A tryptophan on a beta strand is the most distinctive residue of this site on a bacterial ACP dehydratase. Beside the strand lies a helix that mixes nonpolar side chains with glutamates. None of the binders described here was made or assayed, so every structure and every effect on binding is a computed prediction.

Target sequence: MSGLQDSTKSNSAGASLPLPARLLVPHRPPMLIIHQLLERNEDAALAEAIVPTEGIFLDSQAGLLPEYFIELMAQSIAAINGFDARKENRPPLIGYLVGIDNFSWIDRARPGETLQVSLKKTFEFQAVTIMEGRVIGPNGLVACGELKVWEEKE

Starting minibinder, 92 residues: MKVKYKLDIEYGGHPIEIEVELEVDEDDPHGFIINGEVRIPPFPFSIIAVILAVIAVAHEQRKKVVNGEEILTPEELKEKLKDSLELYEEFF

Predicted complex (target, then binder):
């Protein structure tokens, strides 16, 4: 009769997407630069961001700096980690960005534009994961690269 | 045009070896391609600030190439990398 109170709450709550990034990552304004996690499946995810109109990634003459896209992809990976931990009712794994390969800056993005960040796991061995990131703006691909992440496992 | 450079720095008490092959189309006003790696010791720690700084310095080198200016020397690259690191370490 009363035993149902103890067992049912934790397994399903908060598992659906989309979710605001503030629920998934420790970053806060002004460093929080992703808006929400839209999709997550076995080896892939989709996040959404709005290009900032001020801050360290904007230069008064050059506009949006290319290193923005690295941080954007890294925070999106952190959101995946936060979502997976939430779905599994565990604390987030401690993760480190430990490398990048084949970064391409292809096109400009403008302040205020909505970007999609597509992430796909392409390699996993022990604590190391390689995530392919693609940043897609209103006119197509803006940037892409491969991020190497080290995650502590239990 | 391809520009290669290698830098050795210390970050968080650890040696970091940076190797970059920067690929620039001199007629393209847009971006660039970086092929390369940042090599770290065998135990993990975050190098996001280093990676951001490497991209920022590559962007400065691209500007030199596109403008037909002398590319940055290894000493100039290391100095700009240090400046970029100081900036990004305040946030990460």
């Amino acid at each position: 009769m009363s035993g149902l109170q103890d067992s049912t709450k934790s397994n399903s709550a908060g598992a659906s997407l989309p979710l605001p990034a503030r629920l998934l990552v420790p970053h806060r304004p002004p460093m929080l630069i992703i808006h929400q996690l839209l999709e997550r499946n076995e080896d892939a995810a989709l996040a959404e961001a709005i290009v900032p109109t001020e801050g360290i990634f904007l230069d008064s003459q050059a506009g949006l700096l290319p290193e923005y896209f690295i941080e954007l992809m890294a925070q999106s990976i952190a959101a995946i980690n936060g979502f997976d931990a939430r779905k599994e009712n565990r604390p987030p794994l401690i993760g480190y960005l430990v490398g990048i390969d084949n970064f391409s800056w292809i096109d400009r993005a403008r302040p205020g534009e909505t970007l999609q960040v597509s992430l796909k796991k392409t390699f996993e061995f022990q604590a190391v994961t390689i995530m392919e990131g693609r940043v897609i703006g209103p006119n197509g691909l803006v940037a892409c690269g491969e991020l190497k992440v080290w995650e502590e496992k239990e | 045009m391809k520009v290669k450079y290698k830098l050795d720095i210390e970050y968080g008490g650890h040696p970091i070896e940076i190797e970059v092959e920067l690929e620039v189309d001199e007629d393209d006003p847009h971006g660039f391609i970086i092929n390369g790696e940042v090599r770290i010791p065998p135990f993990p720690f975050s190098i996001i600030a280093v990676i951001l700084a490497v991209i920022a310095v590559a962007h400065e080198q691209r500007k030199k190439v596109v403008n037909g200016e002398e590319i940055l020397t290894p000493e100039e690259l290391k100095e700009k990398l240090k400046d970029s690191l100081e900036l990004y370490e305040e946030f990460f």

The binder laid its third strand along target N102 to W105 and set its first helix against target L97, P66, E67 and I70. Its second helix and tail reached target M31, I56 and F57. Each variant was made from the best design so far, called the parent sequence, and compared with it. All swaps are in the binder.

## Variant 1: E37→R/L52→N

Binder E37, in the fourth strand, only grazed target I100 and D101, while L52, in the first helix, rested against target F57, E67 and I70. Predicted affinity was far lower with the two swaps, and the parent sequence was kept. The complex could not be modelled reliably. Asparagine may have been too polar for the leucine's surroundings, and arginine may have been repelled by target K148, but the effects could not be separated.

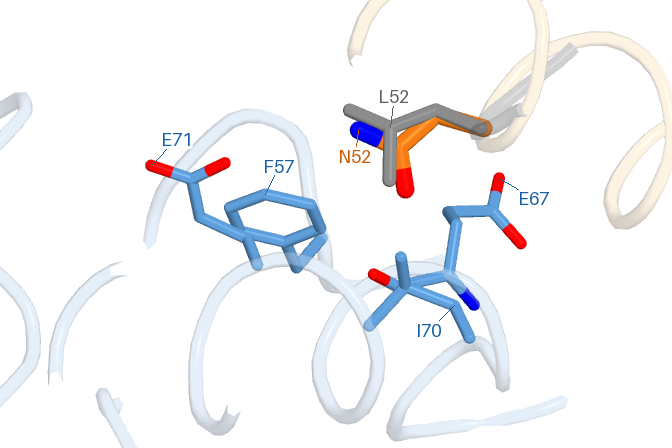
L52→N beside target F57, E67, I70 and E71, with the old side chain in gray, the new one in orange and target residues in blue. Each close-up shows one of several predicted models, with close polar atoms joined by dashes; the description keeps to bonds found in a majority of the models.

## Variant 2: E37→D/I47→H

Here the shorter acid replaced the lightly engaged E37. Binder loop residue I47 had touched target V98 and shared a backbone hydrogen bond with L97. The pair was predicted to improve binding, and both swaps entered the parent sequence.

D37 formed a salt bridge with target K148 and a hydrogen bond, involving backbone, with D101. H47 still touched V98 but lacked the bond to L97, and binder P44, S46 and I48 lost contacts too. The new charge pair plausibly outweighed these losses, although neither swap was tried alone.

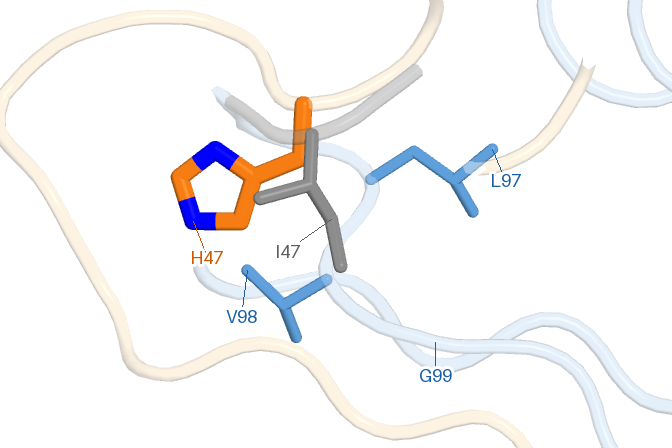
I47→H next to target L97, V98 and G99.

## Variant 3: G31→A/I55→S

Binder G31, in a loop, brushed target W105. I55, in the first helix, was nestled among target P66, E67, I70 and F103. This combination was computed to be highly unfavorable and was dropped. No dependable arrangement of the two chains emerged. Serine probably left a largely nonpolar hollow unfilled, though the loop may also have needed glycine's flexibility.

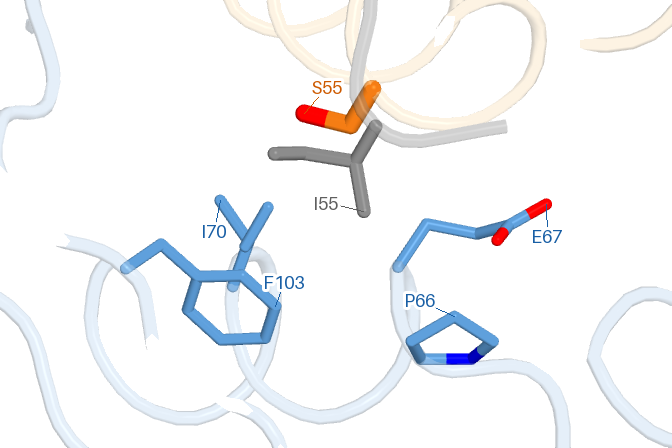
I55→S among target P66, E67, I70 and F103.

## Variant 4: R62→G

R62, in the binder's first helix, had no lasting contact with the target. The variant was predicted to bind much more weakly, so the arginine stayed. Its placement on the target was uncertain, and lost contacts did not explain the result. Glycine tends to destabilize helices, so the damage may have been to the binder's own fold.

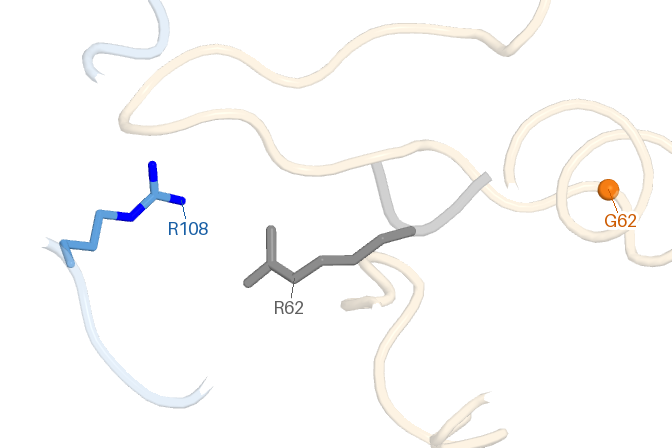
R62→G near target R108, with the variant superimposed on the earlier design's pose.

## Variant 5: L52→Y/F92→Y

Binder L52 lay against target F57, E67 and I70, and the terminal F92 against target M31, F57 and E71. With tyrosine at both positions, predicted affinity was much lower, and neither was adopted.

Y52 kept the leucine's partners and added hydrogen bonding to target E71, including its backbone. However, Y92 held on only to M31, and binder Y88 lost F57. The larger ring at 52 may have crowded its neighbors away from the target, a cost the new hydrogen bonds apparently did not repay.

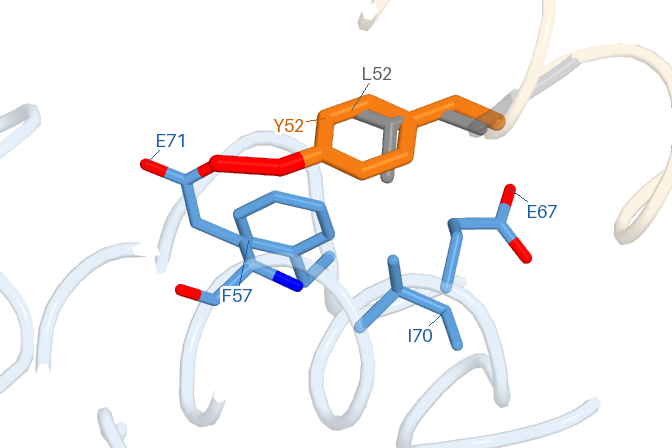
L52→Y with target F57, E67, I70 and E71.

## Variant 6: F32→Y

F32, in the binder's third strand, fitted its ring against target P66, F103 and W105, and its backbone hydrogen-bonded to that of W105. Adding a hydroxyl was predicted to impair binding severely, and the parent sequence stood.

Y32 kept its hold on W105 but lost P66 and F103. Binder I34 gained contact with F103, while H30 lost target R108. The pocket probably had no room or polar partner for the hydroxyl, which displaced the ring.

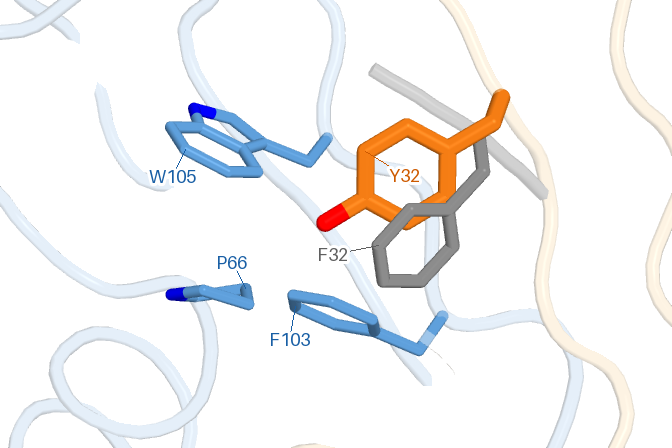
F32→Y beside target P66, F103 and W105.

## Variant 7: I34→Q/S46→W

Binder I34, in the third strand, paired its backbone with target F103, and S46, in a loop, just reached target Y96. Together the swaps were computed to be strongly unfavorable and were discarded. The model gave no trustworthy complex. Glutamine favors strands less than isoleucine does, and tryptophan may have been too bulky for the loop, so either could have been responsible.

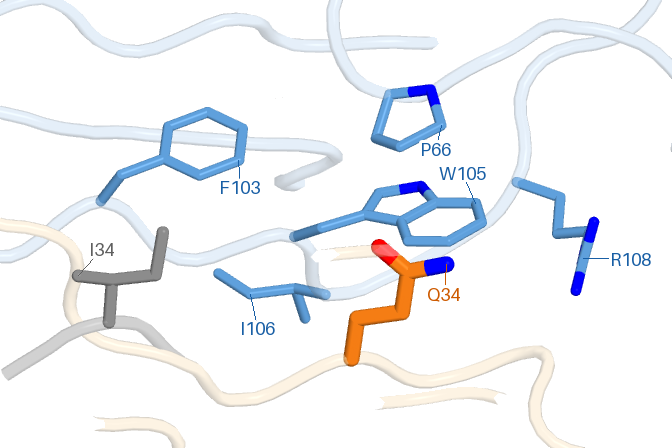
I34→Q with target P66, F103, W105, I106 and R108, the variant overlaid on the earlier design's pose.

## Variant 8: H30→I/F91→Y

Binder loop residue H30 touched target D107 and R108 and hydrogen-bonded to D107. F91, in the second helix, leaned on target M31 and I56. Predicted affinity was essentially unchanged, and the parent sequence was retained.

I30 gave up the hydrogen bond but touched W105 as well as D107 and R108. Y91 kept the phenylalanine's partners, and binder I40 gained target V98. The added nonpolar contact may have offset the lost bond.

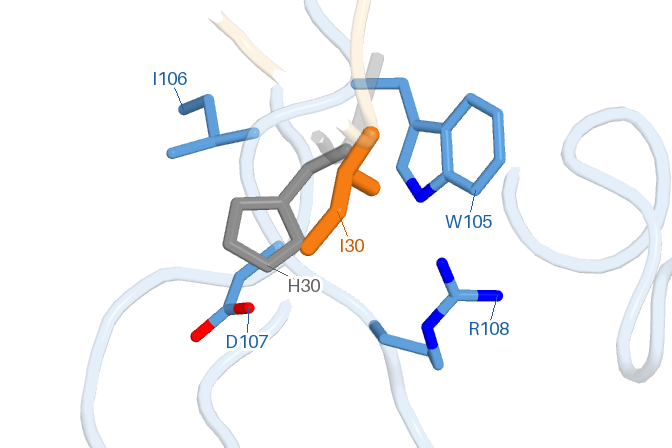
H30→I alongside target W105, I106, D107 and R108.

## Variant 9: F32→E/A56→S

These swaps replaced the binder ring that met target P66, F103 and W105, and a first-helix alanine that scarcely reached target E67. The variant was predicted to bind far more weakly and was set aside.

E32 only skimmed target S104 and W105 and lost the backbone bond. S56 gained a hydrogen bond to E67, and binder F91 reached target P30. Putting a charge into the nonpolar pocket was the likelier cause, given that even tyrosine had fared poorly there.

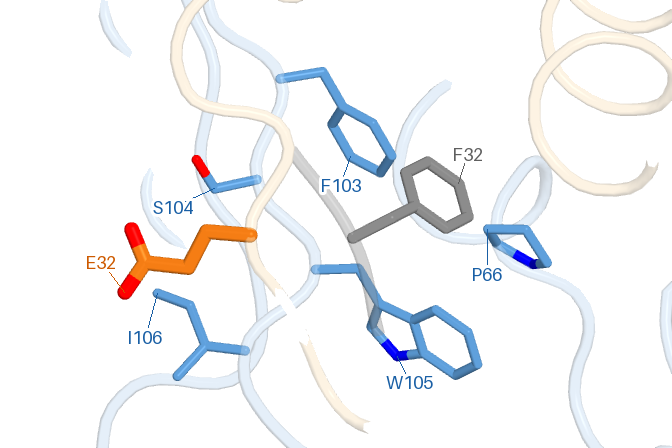
F32→E near target P66, F103, S104, W105 and I106.

## Variant 10: I51→F

In the parent sequence, I51 of the first helix touched target L97 and G99. Predicted affinity was higher with phenylalanine, and the swap was carried forward.

F51 spread across target L97, V98, G99 and I100, although binder H47 lost V98. Because G99 has no side chain, it leaves a flat, open patch on the strand, which the broad ring probably covered better than a branched side chain could.

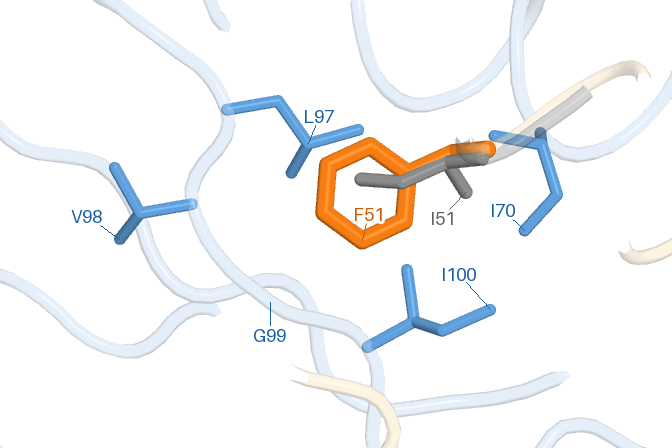
I51→F with target I70, L97, V98, G99 and I100.

## Variant 11: F32→L

Binder F32 still contacted target P66, F103 and W105. Leucine in its place was predicted to impair binding and was not kept.

L32 preserved P66, W105 and the backbone bond but did not reach F103. Elsewhere, binder H30 and D37 lost their hydrogen bonds to target D107 and D101, and V38 lost side-chain contact with I100. Leucine was suitably nonpolar but seemed too small to fill the pocket. Its penalty was milder than tyrosine's, though measured against a different parent sequence in the calculations.

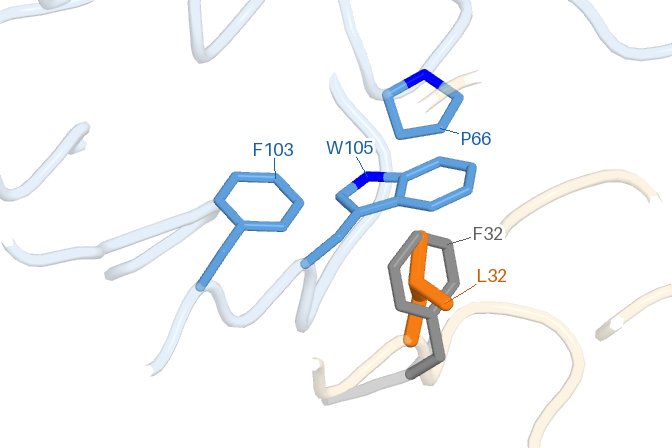
F32→L against target P66, F103 and W105.

## Variant 12: I34→P

Binder I34 was tied to target F103 through a backbone hydrogen bond. Proline was computed to be very unfavorable, leaving the parent sequence in place.

P34 made no persistent contact. Binder H30 lost its bond to target D107, I33 lost S104, and G36 lost a bond to N102, while the distant L87 gained target I56. Proline has no backbone NH to donate and distorts strands, so it probably disrupted the pairing on both sides of itself.

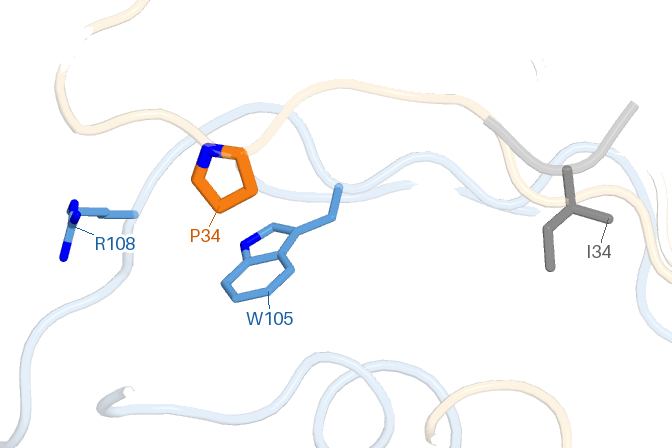
I34→P with target W105 and R108, the old binder superimposed on the new pose.

## Variant 13: F91→Y

This swap, now made alone, altered the binder ring lying on target M31 and I56. It made no appreciable difference to predicted affinity and was not taken up. Y91 kept both partners, touched target P30 and hydrogen-bonded to its backbone. Such a bond may do little more than replace one with water, which would explain the lack of gain.

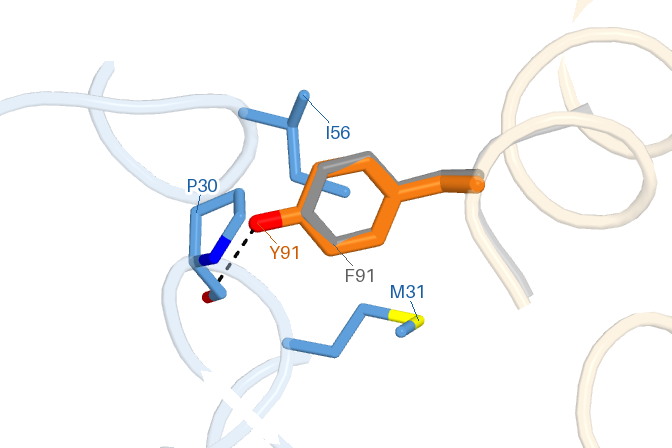
F91→Y beside target P30, M31 and I56.

## Variant 14: H59→I

H59, in the binder's first helix, sat against target P66 and W105. With isoleucine the binder was predicted to bind much more weakly, so the histidine remained.

I59 touched P66 alone. Binder H30 also came away from target D107, and I33 from S104. The flat histidine ring probably supported the tryptophan in a way that a branched side chain could not, and its loss seemed to loosen this end of the interface.

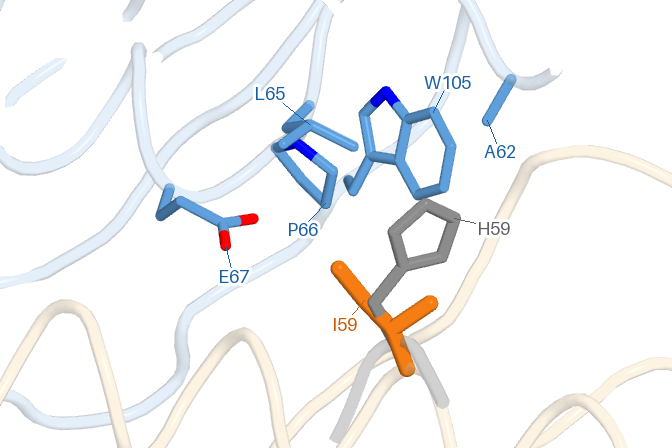
H59→I among target A62, L65, P66, E67 and W105.

## Variant 15: G36→A/I55→F

Binder G36, in the loop between the third and fourth strands, hydrogen-bonded through its backbone to target N102. I55 contacted target P66, E67, I70, I100 and F103. Predicted affinity was far lower for the pair, and both were left behind.

A36 bonded to the backbone of target I100 instead, and F55 lost P66 and E67. Binder I34, N35 and H47 gained contacts, while H30, I33 and D37 lost some. Alanine may have reshaped the turn, or the ring may have overfilled the isoleucine's hollow.

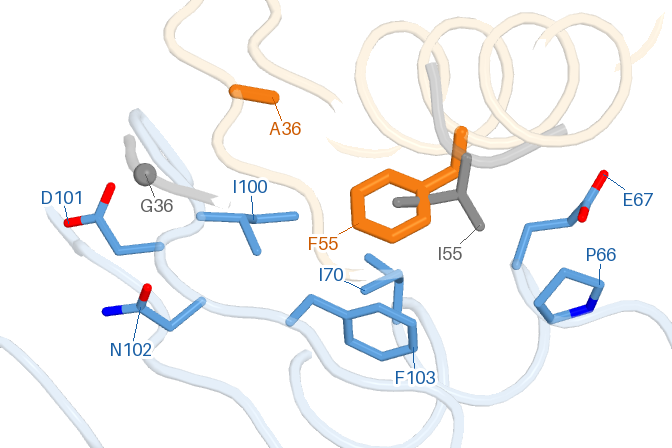
I55→F and G36→A with target P66, E67, I70, I100, D101, N102 and F103.

## Variant 16: A56→V

Binder A56 made only glancing contact with target E67. Valine was computed to be unfavorable and was not retained, even though it made fuller contact with E67. The contacts alone did not account for this. Valine suits helices less well than alanine, and it may also have shielded the glutamate's charge from water.

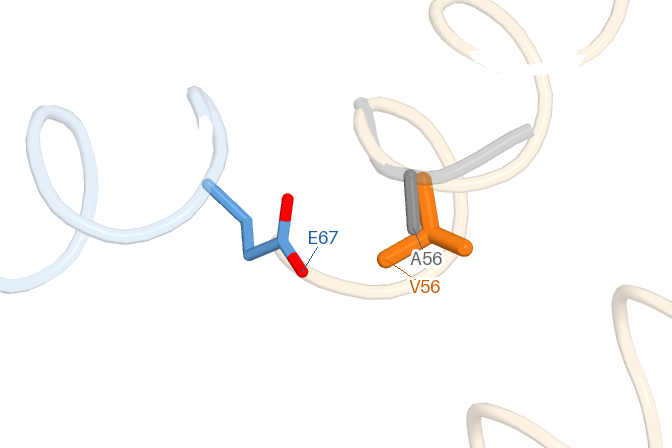
A56→V next to target E67.

## Variant 17: R62→Q/F92→Y

Binder R62 had no regular target partner, whereas F92 touched target M31, F57 and E71. Predicted binding held about level, and the parent sequence was unchanged.

Q62 likewise stayed clear of the target, and Y92 kept M31 and E71 but not F57. Tolerance of helix-friendly glutamine supported the idea that glycine at 62 had harmed the helix. The result also pointed to L52→Y as the main liability in variant 5, although the backgrounds differed.

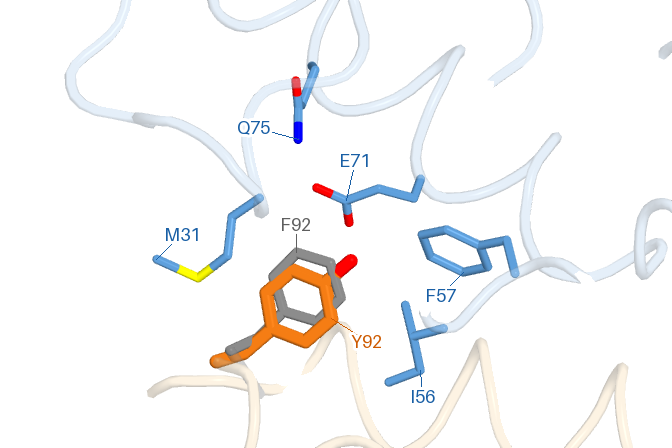
F92→Y with target M31, I56, F57, E71 and Q75.

## Variant 18: F92→K

Lysine replaced the binder's terminal ring, which had rested on target M31, F57 and E71. The swap was computed to be roughly neutral and was not carried forward. K92 traded those contacts for a salt bridge with E71, and binder L87 gained target I56. The gains and losses appeared to balance.

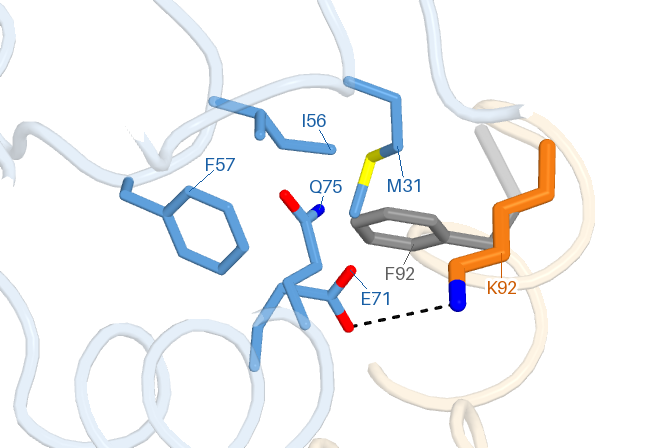
F92→K near target M31, I56, F57, E71 and Q75.

## The resulting design

The best design was variant 10, carrying E37→D/I47→H/I51→F. It was predicted to bind more tightly than the starting design, and its interface was modelled with confidence.

Final sequence: MKVKYKLDIEYGGHPIEIEVELEVDEDDPHGFIINGDVRIPPFPFSHIAVFLAVIAVAHEQRKKVVNGEEILTPEELKEKLKDSLELYEEFF

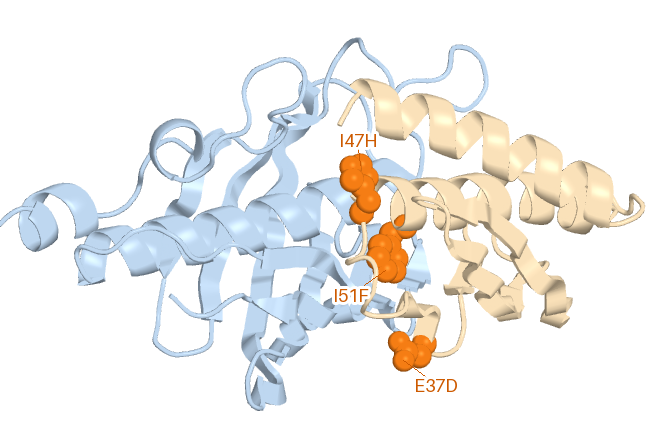
The whole final complex, with the target in pale blue, the binder in pale orange and the side chains that differ from the start as orange spheres.

## What the target wants

The predictions favor a binder that pairs its backbone with the target strand from V98 to W105, through binder positions 32, 34, 36, 38 and 40, with no proline at 34. Around target W105 and P66, they favor phenylalanine at binder 32 over tyrosine or leucine, and histidine at 59 over isoleucine. The patch over target G99 is best covered by phenylalanine at 51. Aspartate at 37 offers target K148 a charge partner, though its computed benefit was shared with H47.

Against the target helix, the models favor the medium-sized nonpolar L52 and I55. Both smaller polar and larger aromatic replacements fared badly there, always alongside another swap. Alanine was preferred to valine at 56, and glycine is best avoided at 62, even though that position made no lasting target contact.

Binder Y88 held target I56, F57 and E67 in the final model but was never varied. Positions 30, 91 and 92 tolerated the changes made in otherwise neutral variants, and extra polar bonds at 91 and 92 brought no predicted gain. Overall, the predictions favor close nonpolar fit and intact strand pairing over added side-chain hydrogen bonds.